# Antibody replacements against an HTH cro/C1-type protein

The target is an HTH cro/C1-type domain-containing protein from the Microgenomates group.

Target sequence: MGSQQQFGQNIKSARNKTGLTQQQIADKAKMHVNYYARIERGGENPSYEALEKIVKALGIKSSEVLPF

Starting antibody Fv, numbered sequentially along each chain: VH: EVQLQESGAELMKPGASVKISCKATGYTFTNYGMEWIKQRPGHSLEWIGEIYPDDGTTYYNEKVKGKVTFTADASSNTAYMQLSSLTSEDSAVYYCARAKNGGRYWGQGTTLTVSS VL: DIELTQSPATLSVTPGDSVSLSCRASQSVDNSLHWYQQKSHESPRLLIKYISQLHSGIPSRFSGSGSGTDFTLSINSVETEDFGVYFCQQSIDETITFGGGTKLDIK

The two are predicted to dock like this:
């Protein structure tokens, strides 16, 4: 299993703990839900800026989702 | 080795429906999204949408609303795209593509010809 | 939708020439800009992802650069197998879109 897919699954796990939907997190992170969904499913590698938006929307630190 | 094998060429009449298949091998089918892309001669590539085989979630390009339906069968590692109410504007090559890590791996394409 | 405008539409060169192909986005695509090559009667092949990351197996004469809205695919010393059509693609938006393509022809 590649590190990008593990990263996406860690993000999904963090979102599940919040109880928020993909749409709700995408809205908080100011990105399209399709783009966010592709990140959770290993289709996209976010930039540093996009990662910052996601972890802030989730209320966590990047260390909680990076697989290294 | 990843392979996406699409169903064969189709010759259809206006008003009919067609279902194009894309069989995936060489990776875990349910781990990644499957996209569909249309290419008409003389036109750019057009993204139709995507399906996530693990839970069946779909996203469609607004331009194809009501025209296209995606399904996936995890037991056969096959994604499907159904096109309805065919017109000559639907004549194109249709690709499936698996998105992973920012890249896409493409099937060989299915040529659809709609002719009266 | 985010429009990707490629220029030139056609570029005629002699093998050995170095070329640059332009892709301009109607709004920022962050780093989510990728390049594909398509030869006649074939499916597209990934060359470069995320602006400048060369895909495995692609010759190092291909490179990508740019940021935000202005991106370039460069080919150092074009070889005969490089002739074909080149597309840029963004994946930042709700709808994934492609550029209109640049055809690289032999002069």
């Amino acid at each position: 299993m590649g590190s990008q897919q593990q990263f996406g699954q860690n993000i999904k796990s963090a979102r599940n703990k919040t109880g928020l939907t993909q749409q709700q997190i995408a809205d908080k992170a100011k990105m399209h839900v399709n783009y966010y969904a592709r990140i959770e499913r290993g289709g996209e590698n976010p930039s540093y800026e996009a990662l910052e938006k996601i972890v802030k929307a989730l209320g966590i630190k990047s260390s909680e989702v990076l697989p290294f | 080795e990843v392979q996406l094998q699409e169903s064969g060429a189709e010759l259809m009449k206006p008003g009919a429906s067609v279902k194009i298949s894309c069989k995936a091998t060489g990776y875990t089918f349910t781990n990644y999204g499957m996209e569909w892309i249309k290419q008409r001669p003389g036109h750019s590539l057009e993204w139709i949408g995507e399906i996530y085989p693990d839970d069946g979630t779909t996203y469609y390009n607004e331009k194809v609303k009501g025209k296209v339906t995606f399904t996936a069968d995890a037991s056969s590692n096959t994604a499907y795209m159904q096109l309805s109410s065919l017109t000559s504007e639907d004549s194109a090559v249709y690709y499936c593509a698996r998105a992973k890590n920012g890249g896409r791996y493409w099937g060989q394409g299915t040529t659809l010809t709609v002719s009266s | 939708d985010i429009e990707l405008t490629q220029s030139p539409a056609t570029l005629s060169v002699t093998p050995g020439d170095s070329v640059s192909l332009s892709c301009r986005a109607s709004q920022s695509v962050d780093n989510s800009l990728h390049w594909y090559q398509q030869k006649s009667h074939e499916s597209p092949r990934l060359l470069i992802k995320y602006i400048s990351q060369l895909h495995s197996g692609i010759p190092s004469r291909f490179s990508g650069s740019g940021s935000g809205t202005d991106f370039t695919l460069s080919i150092n010393s074009v070889e005969t197998e490089d002739f074909g059509v080149y597309f840029c693609q963004q994946s930042i938006d709700e709808t994934i879109t492609f550029g209109g393509g640049t055809k690289l022809d032999i002069k």

Every structure and outcome here is a computed prediction, not a laboratory measurement.

## Heavy-chain G33D

G33, in CDR-H1, has no steady contact with the target. The modelled complex with the G33D mutant is likely tighter than with the starting design, so this replacement is carried forward.

D33 lies against target R41 and forms a salt bridge with it. Heavy-chain E50 also gains a bridge to R41, while heavy-chain D54 and D55 lose theirs, and light-chain S91 loses a backbone hydrogen bond to target R38. The new carboxylate probably gives R41 a better-placed partner.

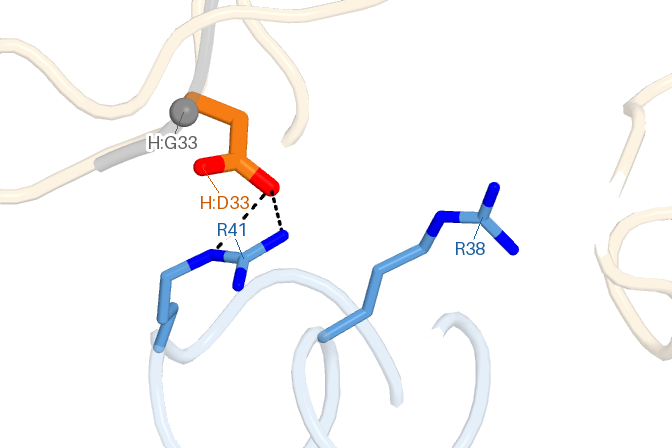
Heavy-chain G33D beside target R38 and R41, with the old side chain in gray, the new one in orange and target residues in blue. These views use one predicted model apiece and draw its polar contacts as dashes; the text follows the consensus of the predictions, so the two can differ.

## Light-chain S91R

S91, in CDR-L3, hydrogen-bonds to target E44. The S91R mutant is predicted to bind more weakly than the best design so far.

R91 forms a salt bridge with E44 and hydrogen-bonds to the backbone of target G43, but brings its positive charge close to target R38. Heavy-chain contacts with target Q5, R41 and G42 are also lost. Bulk and repulsion may outweigh the new bonds.

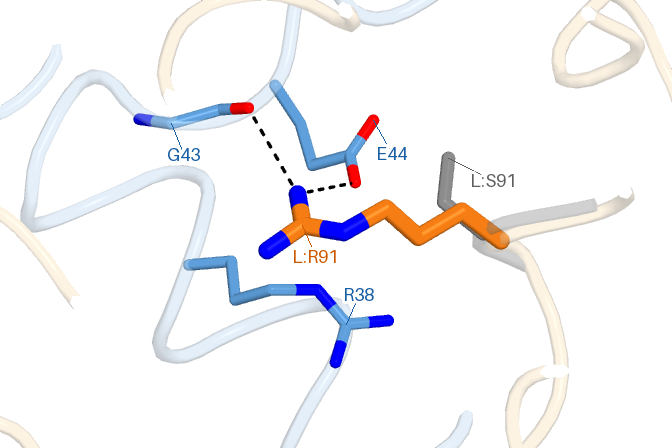
Light-chain S91R with target R38, G43 and E44.

## Light-chain S32W

S32, in CDR-L1, only grazes target Y35 and E44. With S32W, the binder is expected to bind far less tightly.

The mutant cannot be placed reliably on the target, so its contacts are unknown. There may simply be no room for tryptophan.

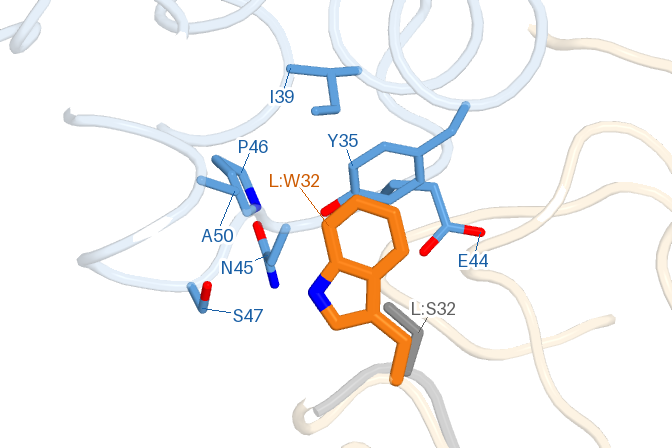
Light-chain S32W, overlaid on the earlier design's pose, with target residues including Y35, E44 and N45.

## Heavy-chain Y52T

Y52, in CDR-H2, rests against target R41. The modelled complex bearing Y52T is likely looser than with the best design so far.

T52 still touches R41 and adds a hydrogen bond to it, while heavy-chain N31 loses contact with target Q5. A broad aromatic ring probably supports the arginine better than a short polar side chain.

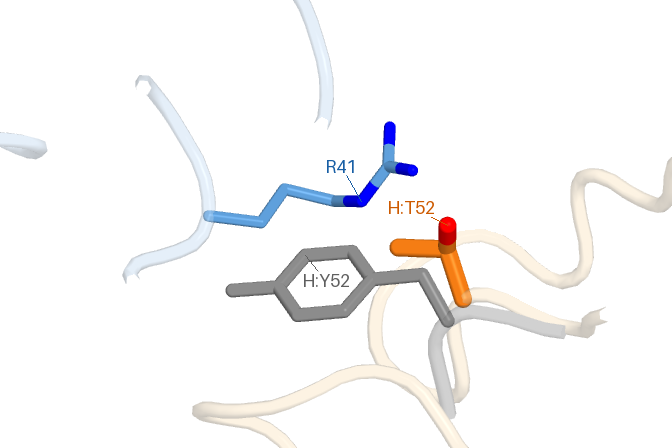
Heavy-chain Y52T with target R41.

## Light-chain E94L

E94, in CDR-L3, touches target H32 and N34. It hydrogen-bonds to N34 and the target backbone at V33 and N34, and its own backbone bonds to N34 and R38. The E94L mutant is predicted to show weaker binding.

L94 keeps the packing and the bonds made by its backbone, but loses the others. A hydrocarbon side chain seems a poor match for this polar patch.

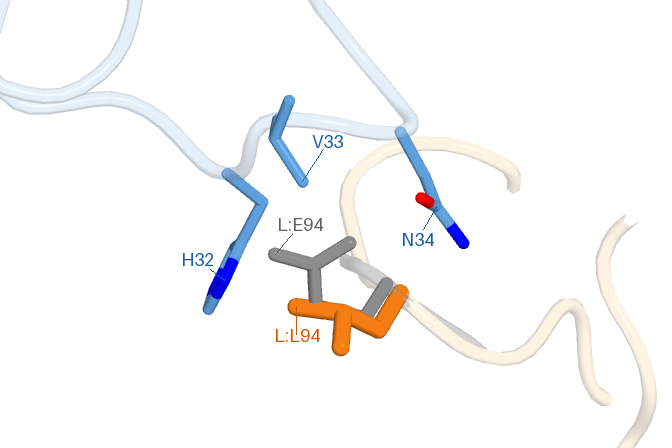
Light-chain E94L with target H32, V33 and N34.

## Heavy-chain G102Y

G102, in CDR-H3, forms a backbone-to-backbone hydrogen bond with target G43. With G102Y, the binder is expected to bind less tightly.

Y102 leans on target E44, but the G43 bond disappears, as does the backbone bond between heavy-chain N101 and target G42. Heavy-chain N31 and Y32 also lose their contacts. Glycine probably lets the two backbones approach more closely.

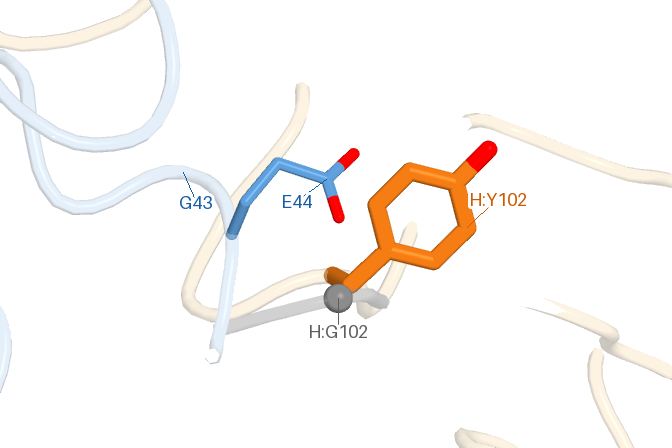
Heavy-chain G102Y with target G43 and E44.

## Light-chain S91H

Here histidine replaces the serine that hydrogen-bonds to target E44. The modelled complex is likely far looser than with the best design so far.

H91 touches and hydrogen-bonds to both target R38 and E44, so the contacts alone do not explain the drop. Together with S91R, it suggests that this position needs a small side chain.

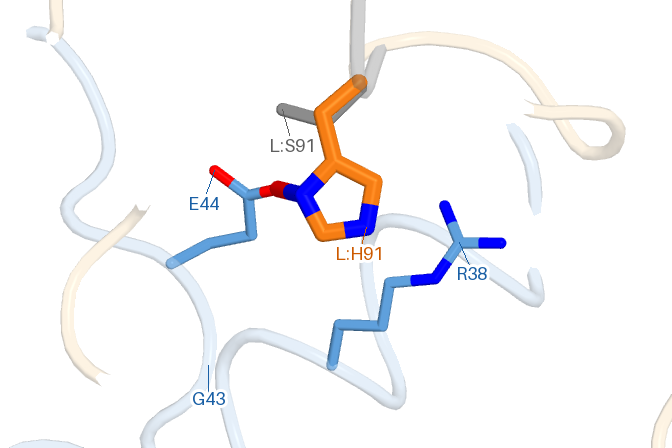
Light-chain S91H with target R38, G43 and E44.

## Light-chain D30A

D30, in CDR-L1, hydrogen-bonds to target S47. The D30A mutant is predicted to show weaker binding.

A30 makes no lasting contact. Its methyl group cannot accept a hydrogen bond, which probably accounts for the loss.

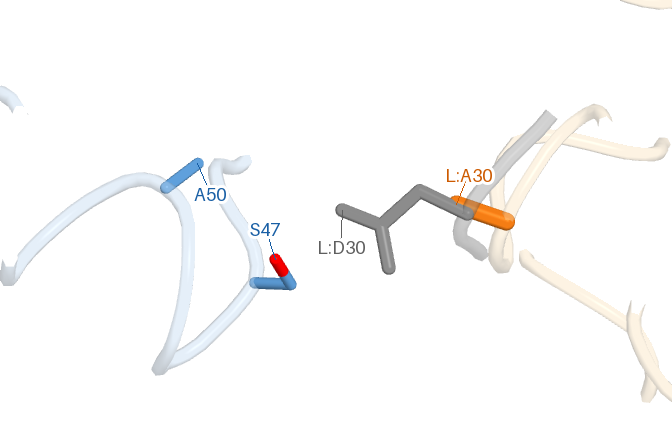
Light-chain D30A with target S47 and A50.

## Heavy-chain N31T

N31, in CDR-H1, sits against target Q5. With N31T, the binder is expected to bind about as tightly as before, and the replacement is not kept.

T31 preserves the Q5 contact, although light-chain E94 no longer packs against target N34. Either small polar side chain seems adequate here.

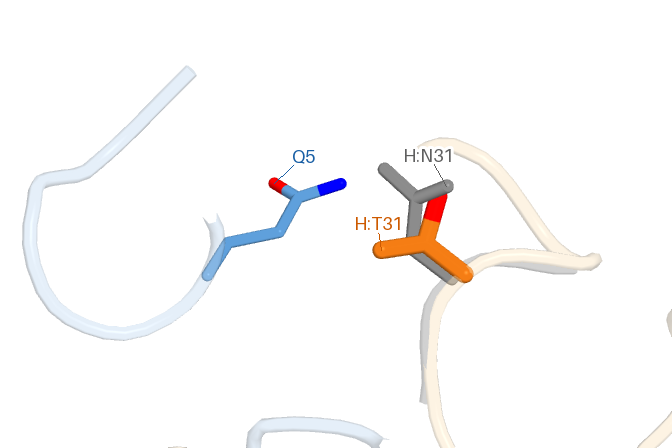
Heavy-chain N31T with target Q5.

## Light-chain E94V

Valine now replaces the glutamate that touches target H32 and N34 and hydrogen-bonds around V33, N34 and R38. The modelled complex is likely looser than with the best design so far.

V94 still touches H32 and N34, but retains only its backbone bond to R38. As with leucine, nonpolar packing apparently cannot stand in for the carboxylate.

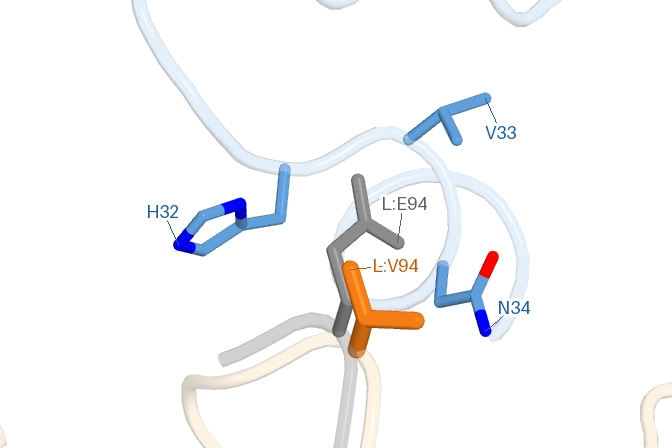
Light-chain E94V with target H32, V33 and N34.

## Heavy-chain E50K

E50, in CDR-H2, forms salt bridges with target R38 and R41. The E50K mutant is predicted to show much weaker binding.

No dependable binding arrangement emerges. Lysine would put a positive charge beside both arginines, probably turning attraction into repulsion.

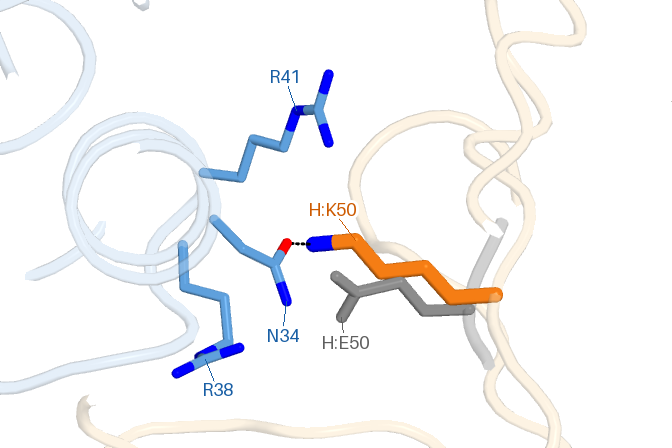
Heavy-chain E50K with target N34, R38 and R41.

## Heavy-chain Y32D

Y32, in CDR-H1, lies against target G42. With Y32D, the binder is expected to bind about as tightly, and tyrosine stays.

D32 has no steady target contact, which suggests that the ring contributes little.

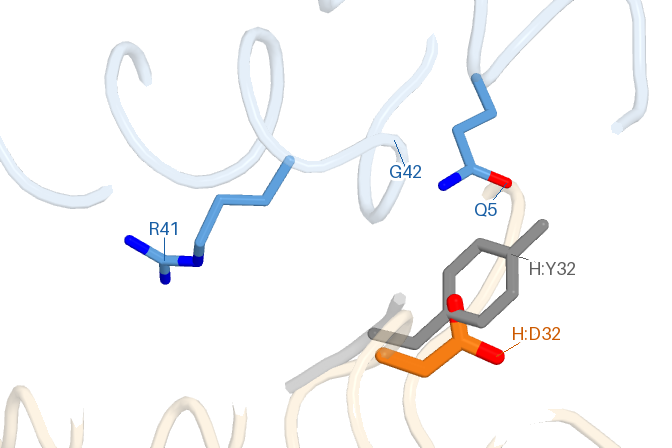
Heavy-chain Y32D with target Q5, R41 and G42.

## Heavy-chain N101G

N101, in CDR-H3, touches target Q4 and bonds backbone-to-backbone with target G42. The modelled complex bearing N101G is likely tighter, and this mutant becomes the best design so far.

G101 gives up the Q4 contact, keeps the G42 bond and adds backbone hydrogen bonds to target G43 and N45. Removing the side chain probably lets CDR-H3 settle against this target loop.

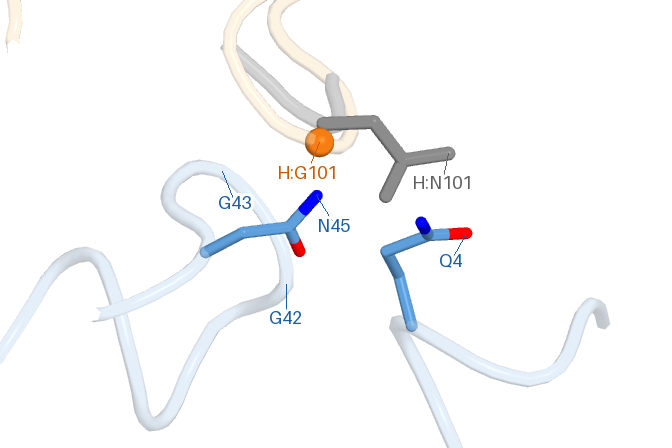
Heavy-chain N101G with target Q4, G42, G43 and N45.

## Heavy-chain D33G

This replacement restores glycine where D33 touches target R41 and forms a salt bridge with it. The mutant is predicted to bind far more weakly than the best design so far.

G33 makes no steady contact. Heavy-chain D54 and D55 bridge to R41 again, but heavy-chain E50 no longer does, and heavy-chain G101 loses its bond to target N45. The position of the acidic partner seems to matter more than having acids nearby.

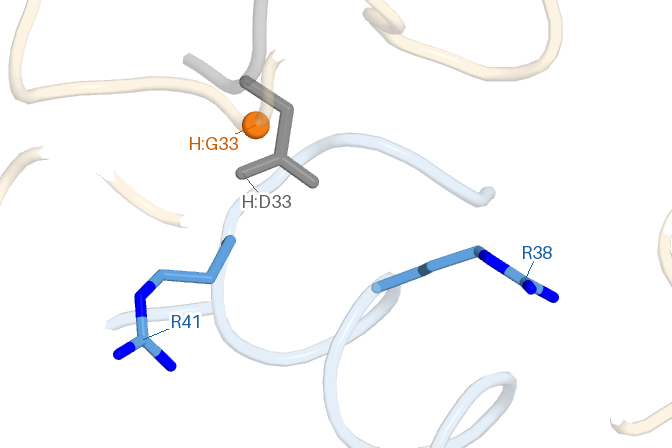
Heavy-chain D33G with target R38 and R41.

## Light-chain N31A

N31, in CDR-L1, just brushes target S47. With N31A, the binder is expected to bind far less tightly.

A31 has no persistent contact, and target N34 trades a hydrogen bond with light-chain E94 for one with heavy-chain E50. These small shifts do not explain so large a drop; the asparagine may help shape its own loop.

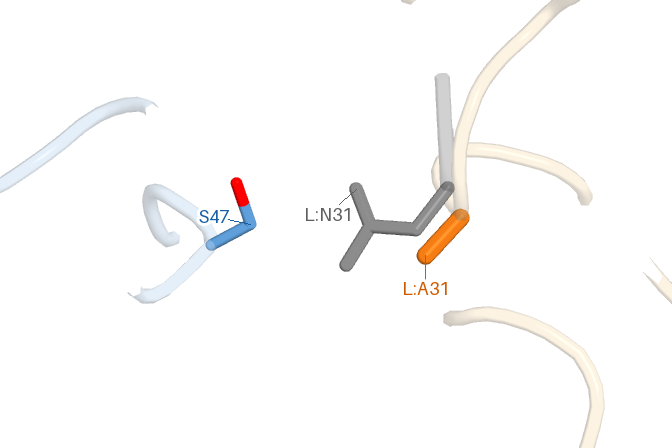
Light-chain N31A with target S47.

## Light-chain D93G

D93, in CDR-L3, hydrogen-bonds to target H32 and, through its backbone, to target R38. The modelled complex bearing D93G is likely tighter than with the best design so far, and the replacement is kept.

G93 retains only the R38 bond, and neighboring light-chain E94 loses hydrogen bonds to target V33 and N34. The contacts do not explain the gain, though glycine may relieve strain in the loop. E94's value may therefore go beyond those particular bonds.

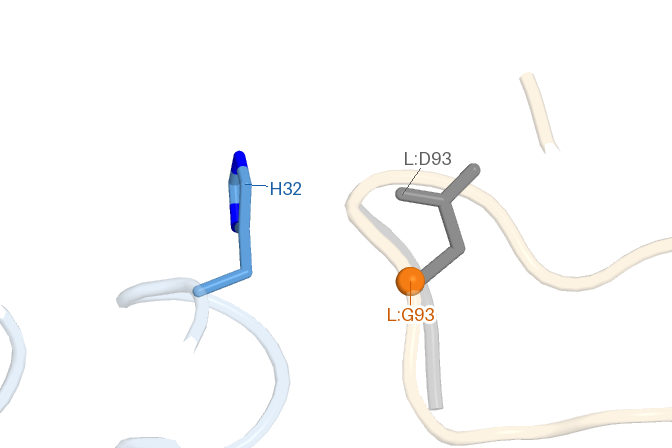
Light-chain D93G with target H32.

## The final design

The best design overall combines heavy-chain G33D+N101G with light-chain D93G. It is predicted to bind far more tightly than the starting design, with a confidently modelled interface.

Final sequence: VH: EVQLQESGAELMKPGASVKISCKATGYTFTNYDMEWIKQRPGHSLEWIGEIYPDDGTTYYNEKVKGKVTFTADASSNTAYMQLSSLTSEDSAVYYCARAKGGGRYWGQGTTLTVSS VL: DIELTQSPATLSVTPGDSVSLSCRASQSVDNSLHWYQQKSHESPRLLIKYISQLHSGIPSRFSGSGSGTDFTLSINSVETEDFGVYFCQQSIGETITFGGGTKLDIK

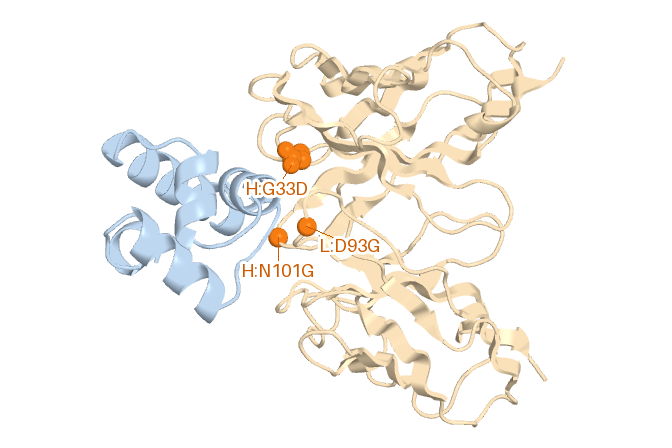
The final complex, with the target in pale blue, the binder in pale orange and the changed side chains as orange spheres.

## What this target wants from a binder

The predictions favor acidic side chains at heavy-chain 33, facing target R41, and heavy-chain 50, facing both R38 and R41, with tyrosine at heavy-chain 52 against R41. Along the target loop from G42 to N45, they favor glycines at heavy-chain 101 and 102, whose backbones make the hydrogen bonds.

On the light chain, the predictions favor small serines at 32 and 91 near target E44, and D30 and N31 beside target S47. They also favor glycine at 93 and glutamate at 94, near target H32 and N34. Heavy-chain 31 and 32 appear more tolerant.

The predictions argue against positive charge near the target arginines, bulk at heavy-chain 102 or light-chain 32 and 91, and nonpolar replacements at light-chain 30, 31 and 94. In these models, extra contacts alone do not make a tighter complex.